The target is the preprotein translocase subunit SecD, or a portion of it: MQPRDILPDHQNDVQVNGLTVRKGSVGAFLASVRDWQDPASDVATRSTAEADLRALLPGLHALGLFQVLTARDPALQHLIDGAA

The starting design is a 94-residue minibinder: SDNFTEEDRKDLEKRIKELEKYLEENKDIYGEMGEKLIEKIKELYEKGELAFVKRILNLMEYVITEMSEEDVKIVIKSIIDEIEEDEKEEEEAQ

Predicted complex (target, then binder):
């Protein structure tokens, strides 16, 4: 029996916004947040992390991640809100 | 709107049970973390936090079908942490 045979297949939640969310996106988001927030990150690392965050955010919004979770860091929350 | 009918409540109860079954069948992957998530969802349901329960279920149902096991683990832990932080704030306000 497959997981989707057990869970309500009758739930059509995946069509929100139509954006494709790639496997590993949540892990990639967290890694990019760590680089972006790390005081030891140089300018290039921080700039790359921010670009990666901005690229991931539309899909994570479509997933509904931020309807459940909030960022404790106001700067991160501002970045998240701006991509909505 | 935020109004939940009897049909809406029955739907949430069914969805909670189905998610619980999935996590139990995949306990080798998610461990006691899955059980803790279900416990927290049921507590929220009994407190009347139905909109939040619905958002959690929507997210979980999507991630278990579309995302990697590692993504699902991260999401489960993050939800538990969010709920526990909310509980901590409530205790401080009492």

The site on SecD combines hydrophobic helix residues (V26, L30, L63, L65, V68), strand valines (V14, V16, V21) and loops carrying G24, L69 and R72. The binder faces it with helices 3 and 4 and the loop between them.

Every structure and outcome here is computed, not measured in an assay. Each mutant is compared with the template, meaning the best design so far.

## Mutant 1: E25I

Q: Is E25I predicted to help or hurt?

A: Neither. Binder position 25 lies in helix 1, where neither glutamate nor isoleucine keeps a steady contact with the target.

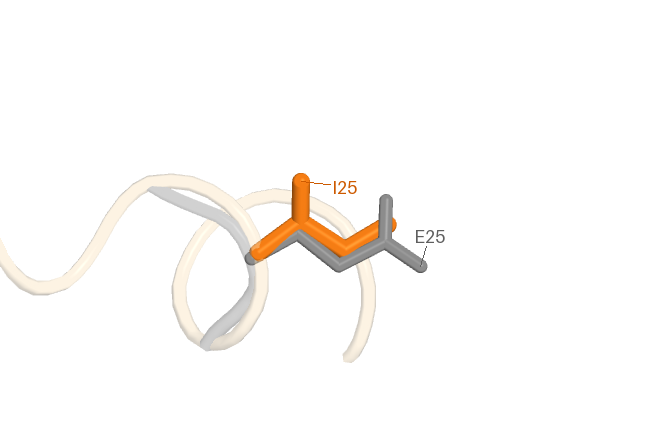
E25I, with the old binder overlaid on the new pose, the old side chain gray and the new one orange; target residues, blue in close-ups, are too distant to draw here. These views use one predicted model apiece and draw its polar contacts as dashes; only those that persist from model to model count as bonds in the text.

## Mutant 2: L59P

Q: Relative to the template, is L59P modelled as a tighter or looser binder?

A: Far looser. The binder's L59, in helix 3, nestles against target L63, L65 and V68. With proline, no reliable pose emerges. Proline removes leucine's reach and tends to disrupt helices, and either effect could matter.

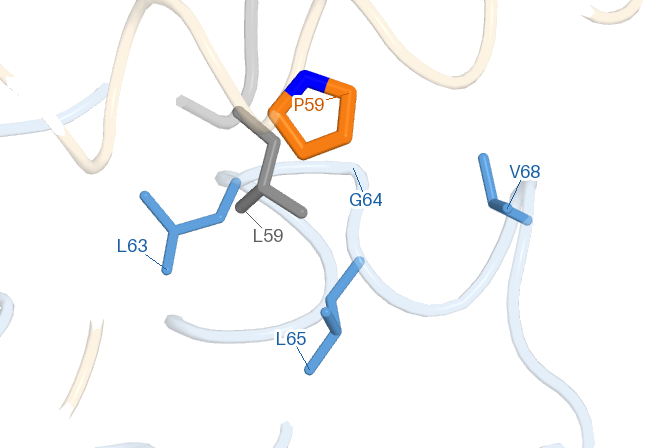
L59P beside target L63, G64, L65 and V68.

## Mutant 3: E61F

Q: Does E61F reduce the binder's predicted affinity?

A: No, it leaves it about as is. Although binder position 61 belongs to helix 3, neither side chain engages the target consistently, so the added ring apparently has little to offer.

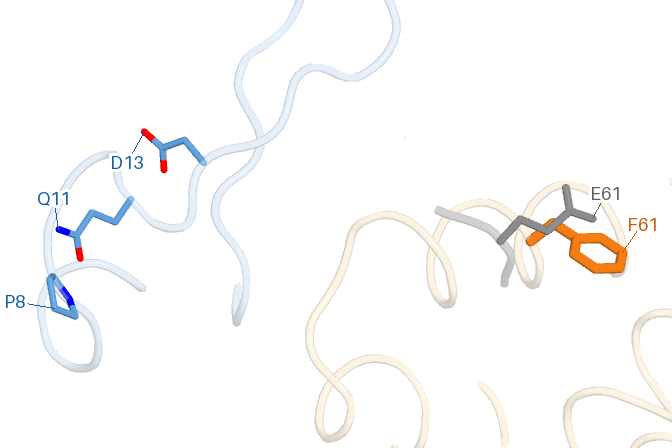
E61F with target P8, Q11 and D13.

## Mutant 4: L59A

Q: Is L59A expected to bind more strongly or weakly than the template?

A: Far more weakly. The binder can no longer be placed with confidence. Alanine suits helices well, which suggests that the problem is losing leucine's packing against target L63, L65 and V68.

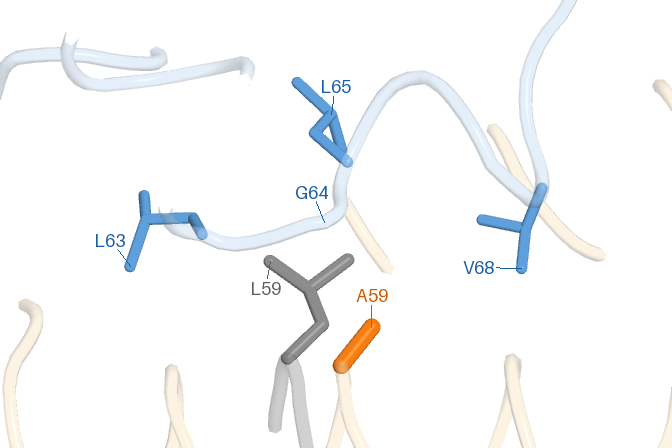
L59A beside target L63, G64, L65 and V68.

## Mutant 5: R55T

Q: Does R55T help or hurt predicted binding?

A: It hurts badly. In binder helix 3, R55 lies against target Q67 and hydrogen-bonds to its backbone. Threonine is probably too short to do the same, though the mutant's pose is too uncertain to tell.

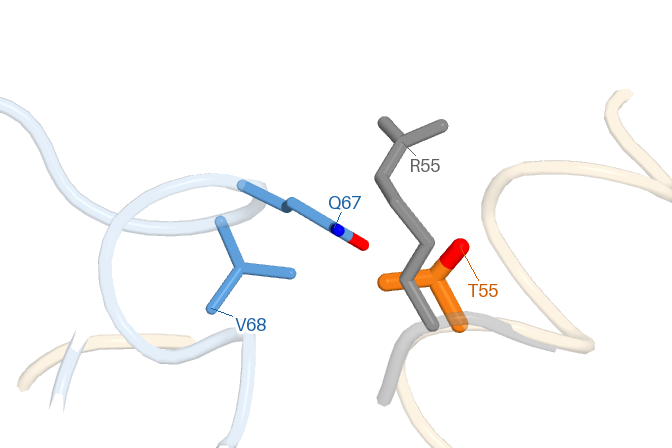
R55T with target Q67 and V68.

## Mutant 6: D71Y

Q: Is the computed binding of D71Y tighter or looser than the template's?

A: Much looser. The binder's D71, in helix 4, hydrogen-bonds to the backbone of target G24, V26 and G27, where a loop enters a helix. A small carboxylate suits the exposed amides typical of such places. Bulky tyrosine probably cannot substitute, and it yields no dependable pose.

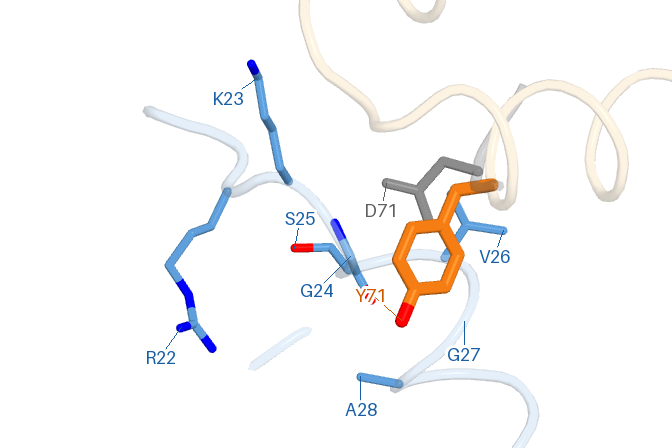
D71Y overlaid on the earlier design's pose, with target R22 through A28.

## Mutant 7: M67N

Q: Does M67N reduce the modelled affinity?

A: Yes, it does. M67 reaches from the binder's loop to target V21, while the shorter, polar asparagine finds no steady partner. The pose shifts, binder L59 and V63 lose target L63, and binder D71 loses its hydrogen bond to target V26. Methionine may help seat both helices.

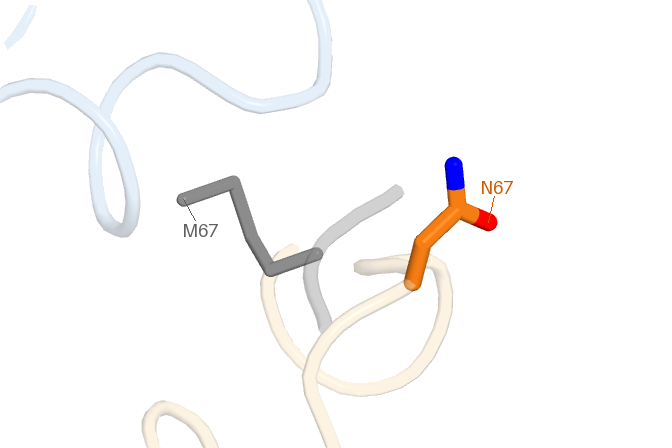
M67N, with the old binder overlaid on the new pose and no target residue near enough to draw.

## Mutant 8: S78L

Q: Is S78L a stronger or weaker predicted binder than the template?

A: Stronger. In binder helix 4, serine touches only target L69, whereas leucine also reaches L30. The added hydrophobic packing seems to outweigh a lost hydrogen bond between binder D71 and target G27. S78L joins the template.

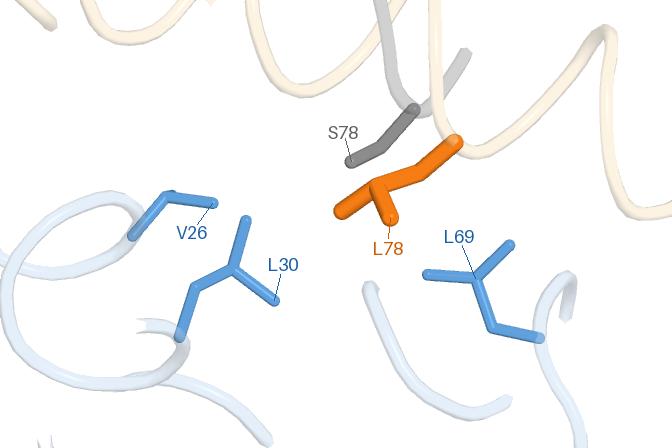
S78L with target V26, L30 and L69.

## Mutant 9: M67I

Q: Is M67I expected to help or hurt?

A: It hurts. This binder loop residue trades target V21 for L63. New contacts appear elsewhere, including binder V75 against target L65, but binder I74 loses target L30. Hydrophobicity alone seems insufficient, and branched isoleucine may lack methionine's reach.

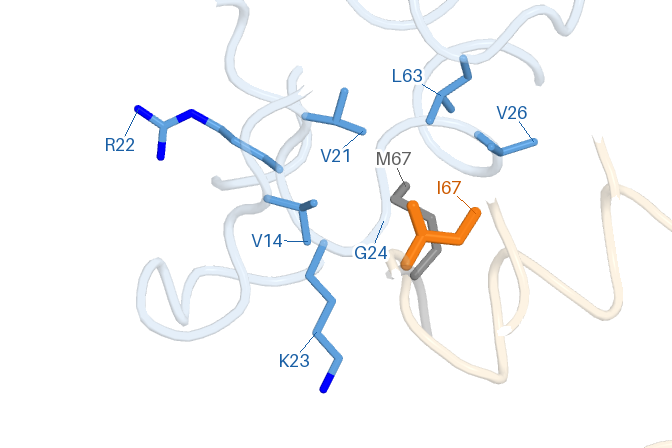
M67I among target V14, V21, V26 and L63.

## Mutant 10: F52D

Q: Does F52D make predicted binding tighter or looser?

A: Far looser. The ring of F52, in binder helix 3, rests on target V68. Aspartate gives up that contact, and its charge is probably a poor match for the nonpolar surface.

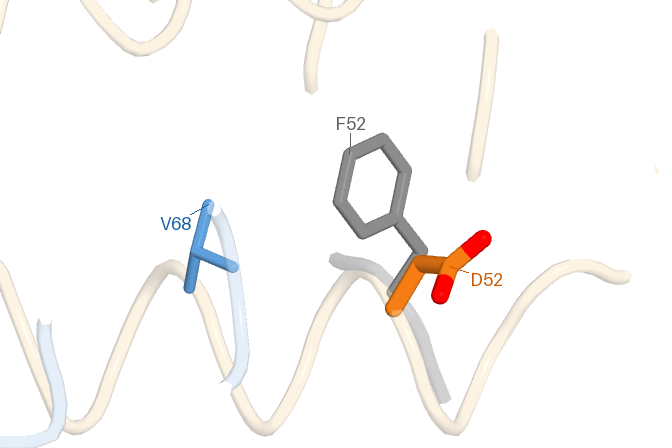
F52D beside target V68.

## Mutant 11: D71Y

Q: With S78L in the template, does D71Y reduce computed affinity?

A: Yes, sharply. The binder's D71 still hydrogen-bonds to the backbone of target G24 and V26 in this template, and tyrosine again leaves the pose unresolved. Extra packing along helix 4 does not appear to compensate.

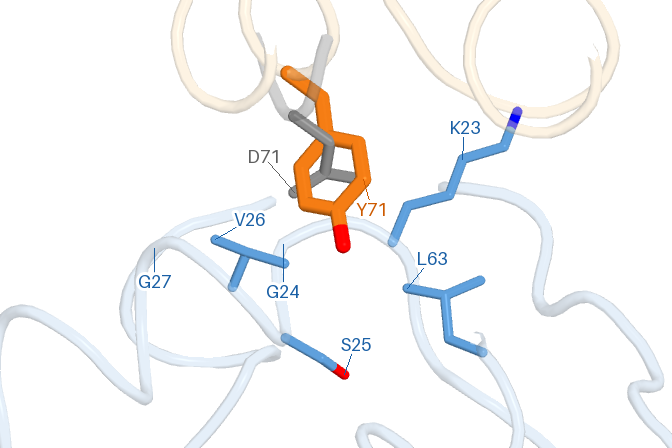
D71Y with target K23 through G27 and L63.

## Mutant 12: E66F

Q: Is E66F modelled as stronger or weaker than the template?

A: Stronger. At the end of binder helix 3, glutamate only grazes target V14 and K23. Phenylalanine settles against target V14 and V16, plausibly giving these strand valines the nonpolar cover that glutamate cannot. E66F is carried forward alongside S78L.

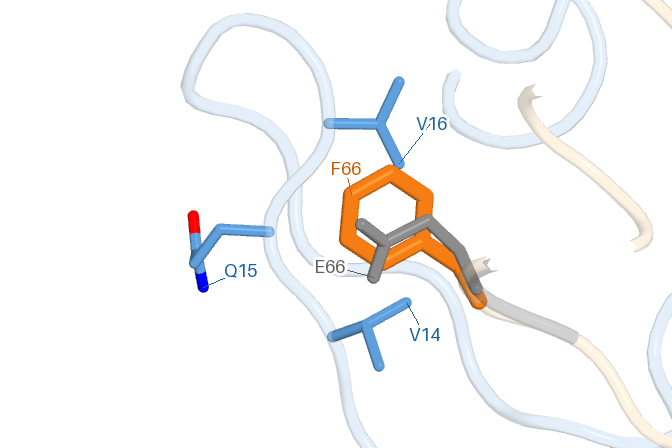
E66F with target V14, Q15 and V16.

## Mutant 13: I74S

Q: Does I74S help or hurt in the prediction?

A: It hurts. In binder helix 4, I74 spans target V26 and L30, while serine keeps only V26. A salt bridge between binder E82 and target R72 also disappears, so reduced hydrophobic packing may be only part of the cost.

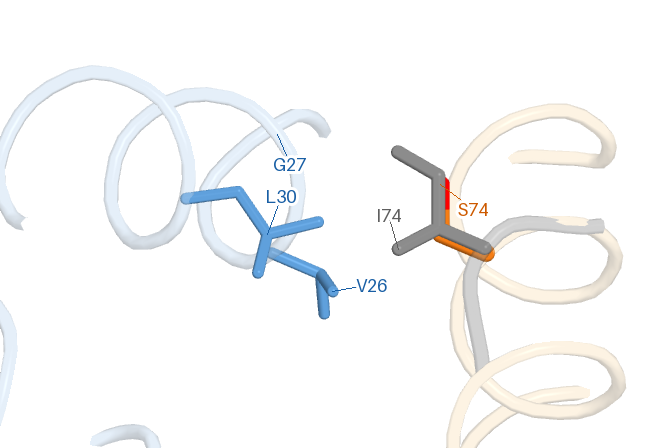
I74S with target V26, G27 and L30.

## Mutant 14: F66W

Q: Relative to the template, is F66W predicted to be tighter or looser?

A: Looser. Tryptophan at binder position 66 keeps target V14 but loses V16, even as binder E82 gains a hydrogen bond to target T70. The larger ring system seems to fit the strand less well.

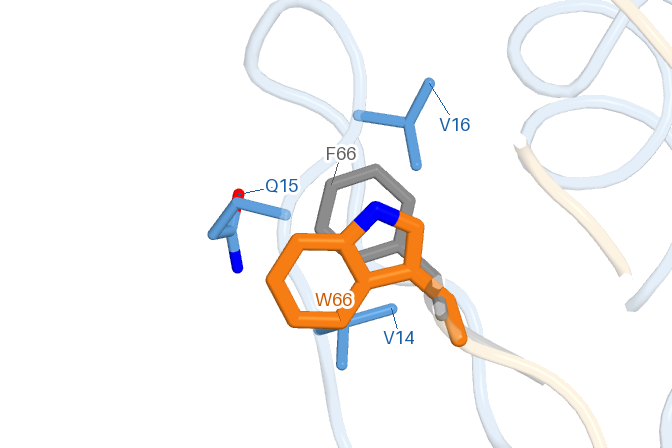
F66W with target V14, Q15 and V16.

## Mutant 15: M67Y

Q: Does M67Y reduce the expected affinity?

A: Yes, greatly. In this template, the binder's M67 touches target V21, K23 and L63, and tyrosine retains V21 and L63. That modest change does not explain so large a drop, though a rigid ring may fit poorly where a flexible chain sits.

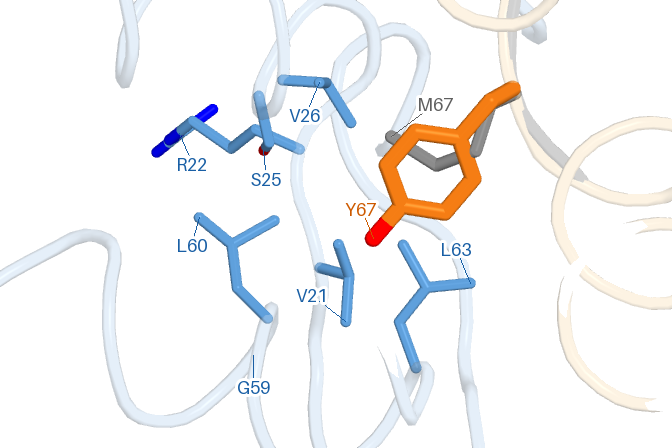
M67Y among target V21, R22, V26, L60 and L63.

## Mutant 16: Y62N

Q: Is the computed binding of Y62N stronger or weaker than the template's?

A: Stronger. In binder helix 3, tyrosine leans on target V16 and L63. Asparagine gives up V16 but stays against L63 and hydrogen-bonds to its backbone, a likely source of the gain. Meanwhile, binder L59 picks up target G64, and binder I74 loses target L30. Y62N joins the template.

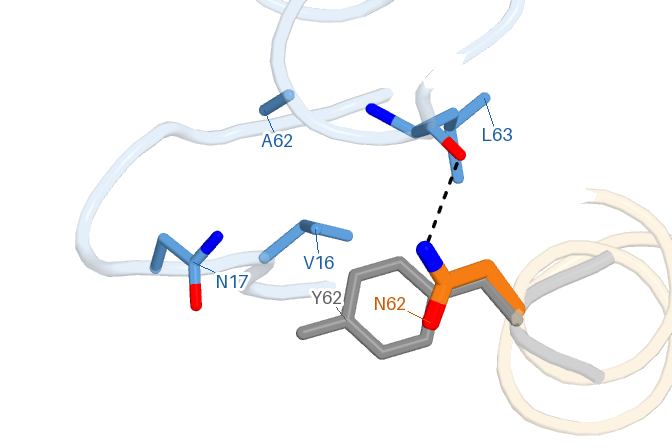
Y62N with target V16, N17, A62 and L63.

## Mutant 17: E69D

Q: Does E69D help or hurt modelled binding?

A: Neither. At this position in binder helix 4, neither acid holds a lasting target contact. Binder E82 gains a hydrogen bond to target T70 without evident benefit, and the template keeps E69.

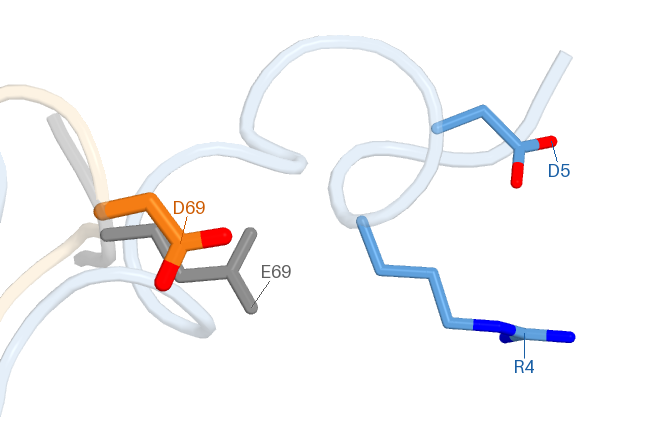
E69D with target R4 and D5.

## Mutant 18: L78M

Q: Is L78M expected to be a tighter or looser binder?

A: Neither, it roughly matches the template. Methionine at binder position 78 preserves leucine's contacts with target L30 and L69 and adds L65. Either side chain appears to cover this patch adequately, and leucine stays.

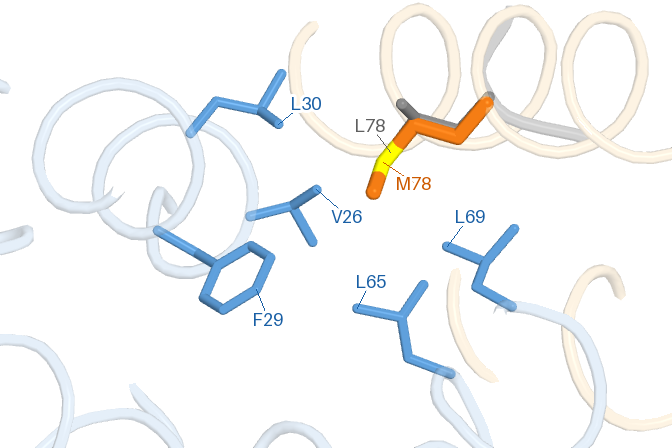
L78M among target V26, F29, L30, L65 and L69.

## Mutant 19: L59F

Q: Does L59F reduce predicted affinity?

A: Yes, it does. Phenylalanine at binder position 59 keeps target G64, L65 and V68 and adds L63, but binder N62 loses its packing against that same L63. The ring may crowd a space that leucine already fills.

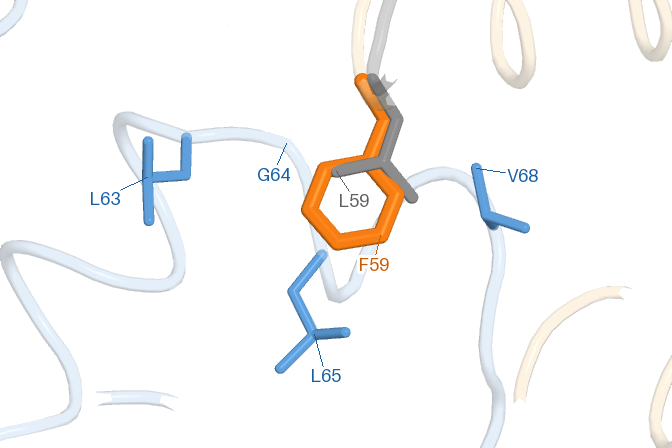
L59F beside target L63, G64, L65 and V68.

## What SecD wants from a binder

The best design carries Y62N/E66F/S78L and is predicted to bind far better than the start: SDNFTEEDRKDLEKRIKELEKYLEENKDIYGEMGEKLIEKIKELYEKGELAFVKRILNLMENVITFMSEEDVKIVIKLIIDEIEEDEKEEEEAQ

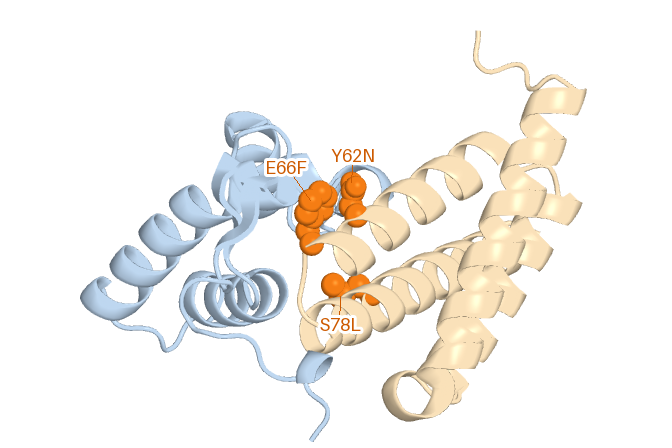
The final complex, with the target pale blue, the binder pale orange and the Y62N/E66F/S78L side chains as orange spheres.

The predictions favor hydrophobic side chains sized to their patches. On binder helix 3, that means F52 against target V68, L59 against target L65 and V68, and F66 across target V14 and V16. The binder's loop does best with flexible M67 reaching target V21. On helix 4, binder I74 covers target V26, and leucine or methionine at position 78 bridges target L30 and L69.

They also favor polar side chains that hydrogen-bond to the target's backbone: binder R55 to target Q67, binder N62 to target L63, and binder D71 to target G24 and V26.

In the binder, the predictions argue against small polar replacements at 52, 55, 67 and 74, proline or alanine at 59, and isoleucine at 67. Extra bulk is also disfavored in L59F, F66W, M67Y and D71Y. The substitutions at 25, 61 and 69, which lack steady target contacts, make little computed difference.